Tuning a minibinder against a bacterial phage P1-related protein

The target is a phage P1-related protein from bacteria: MSLPGWLPPLEELKAYGGDFSRYLEAIYQIFCTDFVESKLEFAGKRLALKRHPVIQGKEATFWHMISEGDDEAERLPDLRRSERIRWPKPIIENAADSALKVWREPKGSGHRLLIWFAEAQYLVVLDERKDYILPWTAYPVEREHQQRKLEKRWEQYSEGN

The starting minibinder is: GLSLKQIELLAFRDYDELFEVERDRKGDVEGGNKTPEAIADVARLKAQLQVLWRIHNIALALQ

Predicted starting complex, target first:
């Protein structure tokens, strides 16, 4: 089964000869084009960015997109997330595509919007606010048990439509 | 002596591969392989990644 034509190729560190500083700036420029300079919408709301904390001159949303971990002190670059930096925008734009499973679930006092791309084993997480949406994080989900949990959550929050 | 760029390239030559090993071993522990040896191995791999990331940040701060 092939991936959709709208899904861009990976941006791999290998293409940069392992030069992480050059790679980091390259994927940041992609993030800027896709999320800072573009006017994305989802579910009738405009996408914004979580700016703070700003680290190395880059917004918090950027670091959420490329790093693993819940804490700034423990957060490490995740090359599997980094190489997919081109994926969140087209996935958000093509959320009506039948290959994508989209649902809304409670989180704290608000909600999150999830877009699960099962064929690519990739999840996009958006934080829904009253008047806007924050892209929160996005990452591969390669372990089968975690994939099954996502499928069950999608089934749960899609029932009663 | 080595330049800051050369230090970074040496440190990150193996980062991709090391990160994948850490992910795989961590996944095995989360999937049930919770021997003390397996847990200690994951902790060691994470510490190695943290050192490599620290080297990058020091090199960046010195530029």
């Amino acid at each position: 089964m092939s991936l959709p034509g709208w899904l861009p190729p990976l941006e791999e560190l290998k293409a940069y000869g392992g030069d992480f500083s050059r790679y980091l700036e390259a994927i940041y420029q992609i993030f800027c084009t896709d999320f800072v300079e573009s006017k994305l919408e989802f579910a009738g709301k405009r996408l914004a960015l979580k700016r703070h904390p700003v680290i190395q001159g880059k917004e918090a949303t950027f670091w959420h997109m490329i790093s693993e971990g819940d804490d700034e002190a423990e957060r490490l670059p995740d090359l599997r997330r980094s190489e997919r930096i081109r994926w969140p925008k087209p996935i958000i734009e093509n959320a009506a595509d039948s290959a994508l499973k989209v649902w809304r679930e409670p989180k704290g006092s608000g909600h999150r919007l999830l877009i699960w791309f099962a064929e690519a084993q990739y999840l996009v997480v958006l934080d829904e606010r009253k008047d806007y949406i924050l892209p929160w994080t996005a990452y591969p989900v390669e372990r089968e048990h975690q994939q099954r949990k996502l499928e069950k959550r999608w089934e749960q929050y899609s029932e009663g439509n | 002596g080595l330049s800051l760029k050369q230090i970074e390239l040496l440190a990150f030559r193996d980062y991709d591969e090391l990160f994948e090993v850490e992910r795989d071993r961590k996944g095995d522990v989360e999937g049930g392989n919770k021997t003390p040896e397996a847990i200690a191995d994951v902790a060691r791999l994470k510490a190695q990644l943290q050192v490599l990331w620290r080297i990058h940040n020091i090199a960046l701060a010195l530029q």

All structures and effects of sequence changes here are computed, not measured.

The first mutant combines L9R and K26N. In the starting design, our initial baseline, L9 rests against target D19 and K26 forms a salt bridge with target E68. The mutant's affinity is estimated to be far lower than the baseline's. It has no reliable pose, so the cause could be lost packing, the lost charge pair or both.

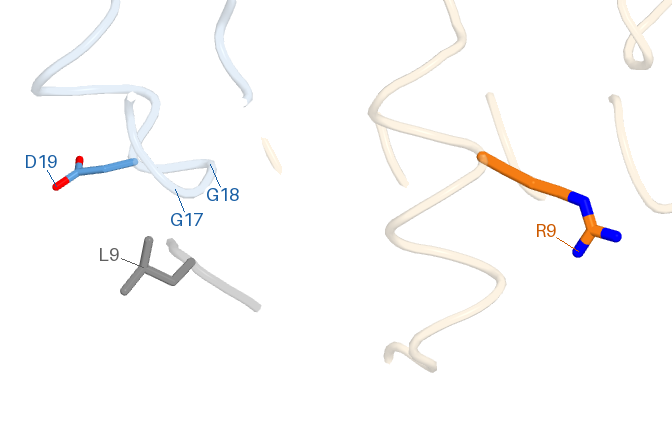
L9R overlaid on the earlier pose, with the old side chain gray, the new one orange and target G17, G18 and D19 blue. Dashes in these pictures mark polar contacts in a single prediction; the description keeps to bonds found in a majority of the models.

Next come Y15I and H56K. Binder Y15 lies against target P77 and L79 and hydrogen bonds to the P77 backbone, while H56 touches target F20 and S21. Predicted affinity is severely compromised, and no clear pose emerges. Both rings are gone and isoleucine cannot make tyrosine's hydrogen bond, so either substitution may be responsible.

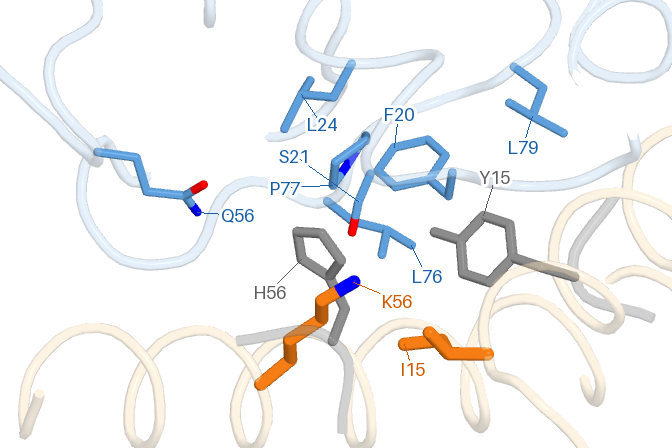
Y15I and H56K with target F20, S21, P77 and L79.

Y15E replaces the same tyrosine, alongside F19V, where the phenylalanine leans on target D78. Incorporating both is expected to reduce affinity sharply. The binder's placement becomes uncertain, plausibly because two broad rings no longer cover this target loop.

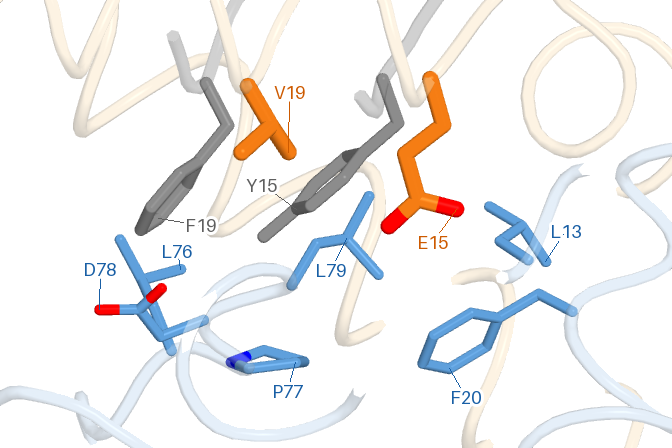
Y15E and F19V beside target L76, P77, D78 and L79.

Another mutant carries F12Q, D24E and K46I. Binder F12 sits against target F20, D24 makes a salt bridge and a backbone hydrogen bond with target R143, and K46 grazes target L76. The takeaway is that predicted binding deteriorates badly, with no dependable pose. Putting polar glutamine against an aromatic ring is a likely cost, though it is not tested alone.

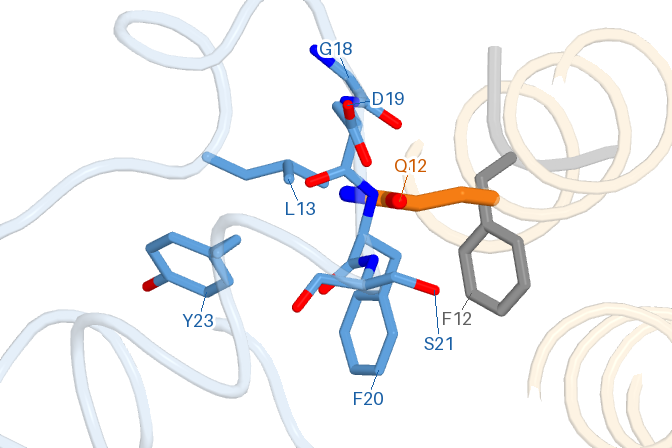
F12Q overlaid on the earlier pose, near target L13 and F20.

W53E changes a tryptophan that nestles among target F20, W63, L76 and P77. With this substitution, the complex is predicted to be far less stable. No convincing pose remains, probably because a small, charged side chain cannot fill this hydrophobic patch.

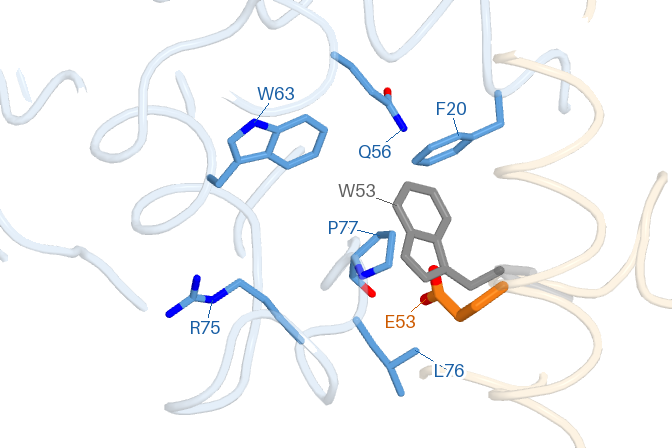
W53E overlaid on the earlier pose, among target F20, W63, L76 and P77.

K5M, E20R and D24S replace residues that form salt bridges with target D19, R80 and R143, respectively. Estimated affinity is close to that of the baseline, which stays. The bridges disappear and binder R20 faces a like charge, while binder F19 gains contact with target E68. These charge pairs seem dispensable here, although the new packing may offset their loss.

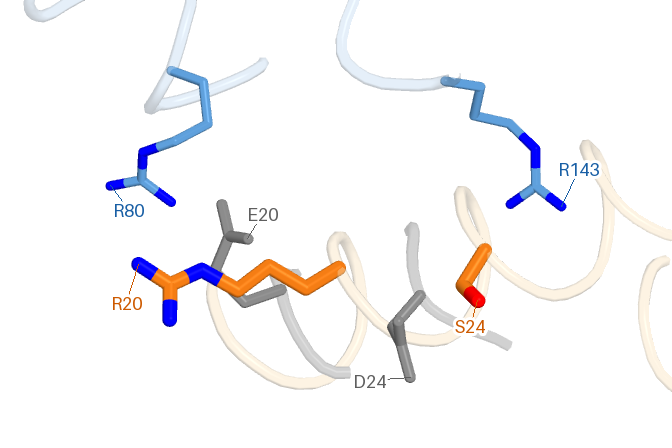
E20R and D24S with target R80 and R143.

K46L and W53F revisit the lysine at the edge of target L76 and the tryptophan in the hydrophobic patch. Predicted affinity falls steeply, and the binder has no settled placement. K46L may contribute, but together with W53E this suggests that even a smaller aromatic ring cannot stand in for tryptophan.

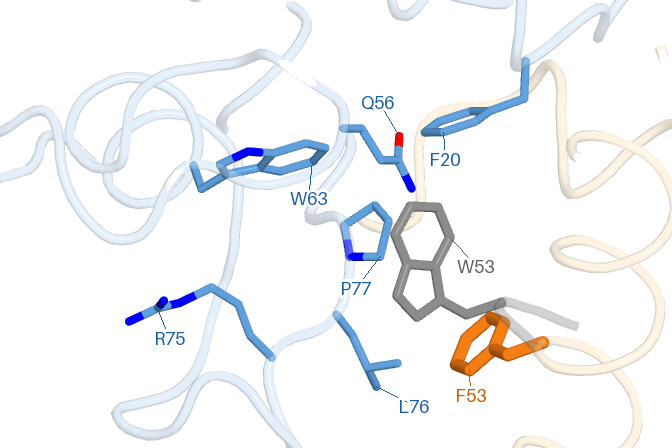
W53F overlaid on the earlier pose, among target F20, W63, L76 and P77.

G27W replaces a glycine that only brushes target R143. Incorporating it is expected to boost affinity greatly, and this mutant becomes the baseline. W27 lies against target E142 and R143, and binder L60 gains contact with target S21. The added surface apparently outweighs losing binder D24's backbone hydrogen bond and binder D28's salt bridge, both to R143.

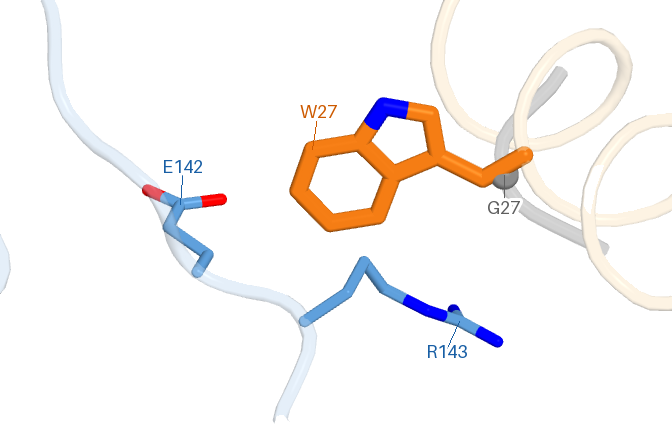
G27W beside target E142 and R143.

F12W and L60K follow. In this baseline, F12 touches target L13, F20 and L79, and L60 touches target S21. Predicted binding improves, and both substitutions are kept. W12 meets target L13, F20 and P77, while K60 keeps the S21 contact and adds a salt bridge to target E25 and a hydrogen bond to target Q56. The larger ring, the polar contacts or both could explain the gain.

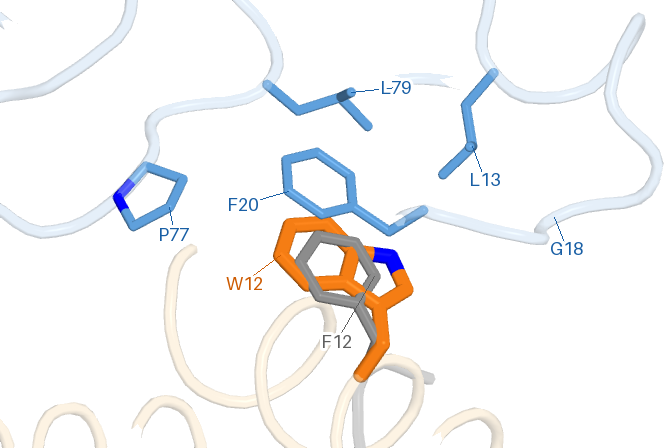
F12W with target L13, F20, P77 and L79.

Q6E alters a residue with no steady target contact, and its partner Y15H alters the tyrosine that covers target L76 and P77 and bonds to the P77 backbone. If the binder acquires both, the modelled complex is much less stable and lacks a trustworthy pose. Y15H is the likelier cause, since histidine is shorter and offers less hydrophobic surface.

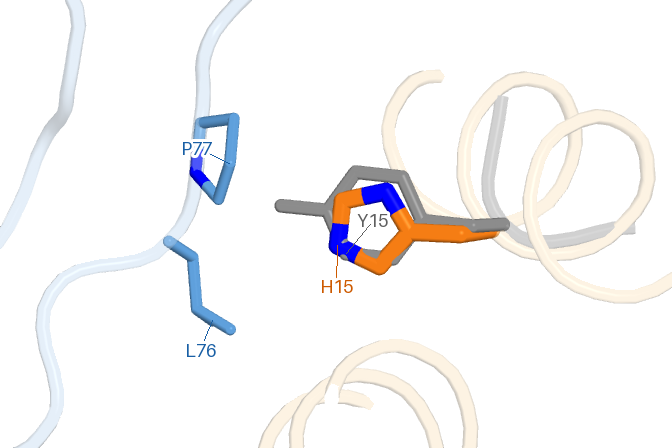
Y15H overlaid on the earlier pose, beside target L76 and P77.

L9F, L49A and N57H arrive together. Binder L9 and L49 rest on target D19 and L76, respectively, and N57 hydrogen bonds to target Q56. Affinity is estimated to be far below the baseline's. Without a reliable pose, crowding at position 9, lost packing and a broken hydrogen bond all remain possible reasons.

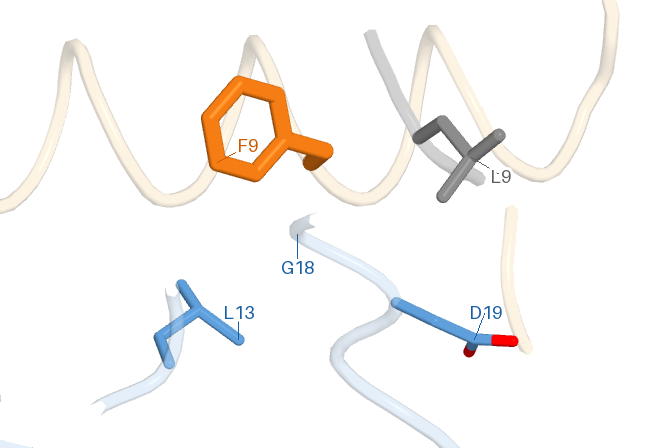
L9F near target L13, G18 and D19.

E8K and E20F replace two glutamates. Binder E8 hydrogen bonds to target S21 near the like-charged target D19, and E20 pairs with target R80. Predicted affinity is compromised. K8 keeps the S21 bond and pairs with D19, but binder K5 loses its own bridge there, binder H56 loses its bond to S21, and binder F20 hardly reaches R80. The new charge pair may simply displace an existing one while other contacts suffer.

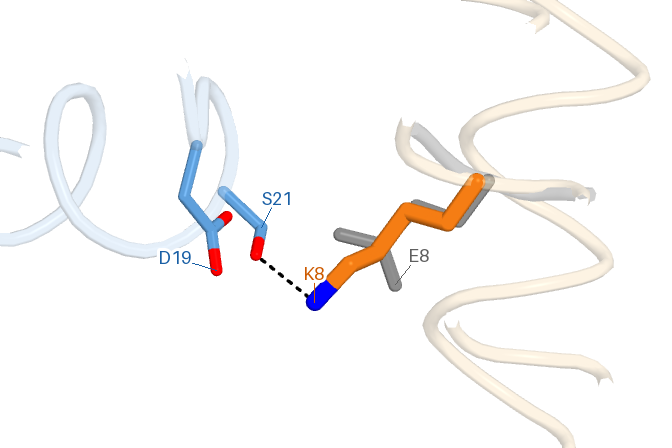
E8K with target D19 and S21.

E30H and G31W change residues that skim target R143, with E30 also grazing target Q146. Incorporating them is not expected to alter affinity much, so the baseline stands. H30 has no steady contact, W31 touches and hydrogen bonds to target H145, and binder D24 regains its bridge to R143. The contacts do not explain why no benefit follows.

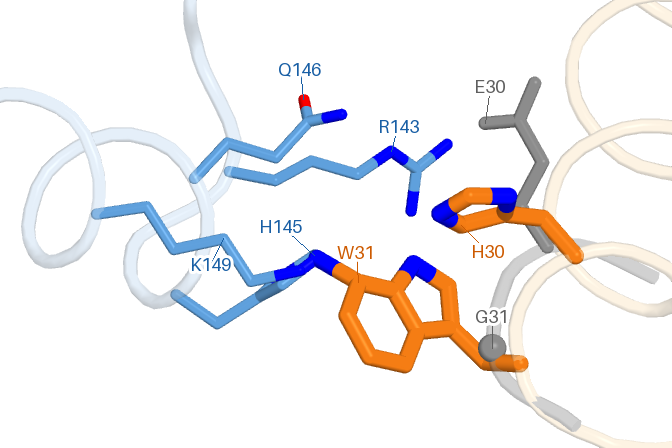
E30H and G31W near target R143, H145 and Q146.

L9F returns with K26A and H56N. Binder L9 touches target D19, K26 pairs with target E68, and H56 hydrogen bonds to target S21. Here predicted binding deteriorates sharply. F9 only grazes target G18, and neither A26 nor N56 holds a steady contact. Both mutants containing L9F fare poorly, but neither isolates it.

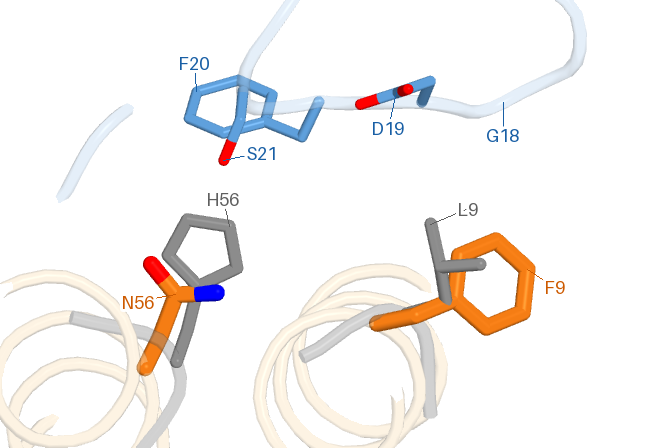
L9F and H56N with target G18, D19, F20 and S21.

The next mutant has D16N, E22Y and W27G. Binder D16 lightly touches target L79, E22 sits near the like-charged target E68, and W27 lies against target R143 with a backbone hydrogen bond. With all three, the complex is predicted to be more stable, making this the baseline. N16 settles against L79, Y22 contacts and hydrogen bonds to E68, and G27 keeps the backbone bond. Binder R23 and D24 also gain salt bridges to target D78 and R143. Relieving repulsion at E68 plausibly helps, but the effect of restoring glycine cannot be separated out.

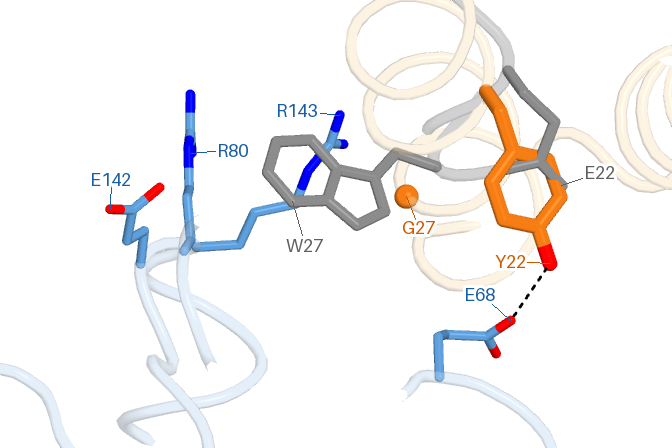
E22Y and W27G with target E68, R80, E142 and R143.

R13Q, D28R and Q50R make up another mutant. Binder R13 has no steady contact, D28 pairs with target R143, and Q50 brushes target E74 and L76. Estimated affinity is about level with the baseline, which is retained. Q13 stays out of contact, and R50 lies along E74 and L76, forming a salt bridge with E74. However, R28 scarcely meets R143 and binder G27 loses its backbone bond, so gains and losses may cancel.

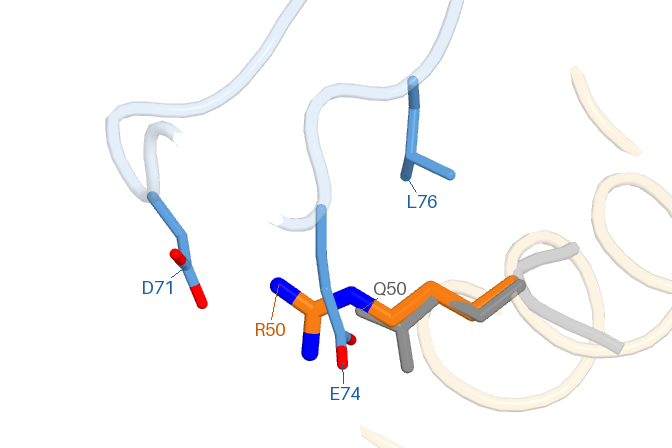
Q50R near target D71, E74 and L76.

The best design carries F12W, D16N, E22Y and L60K, and is predicted to bind far better than the start: GLSLKQIELLAWRDYNELFEVYRDRKGDVEGGNKTPEAIADVARLKAQLQVLWRIHNIAKALQ

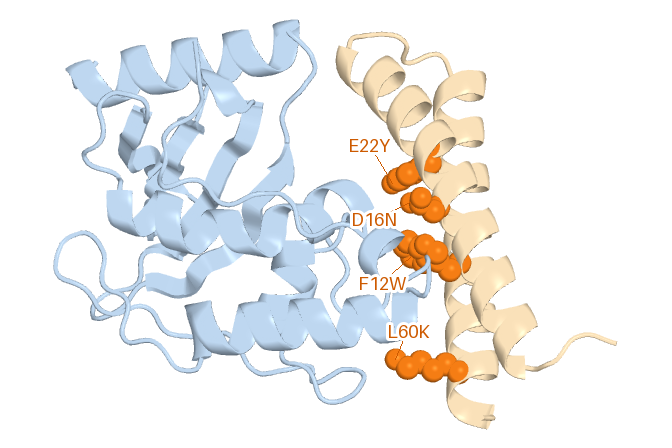
The final complex, with the target pale blue, the binder pale orange and side chains that differ from the start as orange spheres.

The predictions favor a binder built around large aromatic side chains: W53 against target F20, W63 and P77, Y15 covering target L76 and P77 with a hydrogen bond to the backbone, and tryptophan or phenylalanine at position 12 against target L13 and F20. Every mutant that shrinks one of these fares far worse, although only W53 is changed alone. Mutants replacing binder L9 or H56 also do poorly, always alongside other substitutions.

Around that core, the predictions favor neutral N16 beside target L79, tyrosine at position 22 facing target E68, and lysine at 60 reaching target S21 and Q56, each adopted as part of a group. Target R143 can be engaged either by tryptophan at binder position 27 or by backbone hydrogen bonds and acidic residues at 24 and 28. Outer salt bridges appear more negotiable, but trading one for another brings no predicted gain. Above all, avoid smaller or charged replacements in the aromatic core.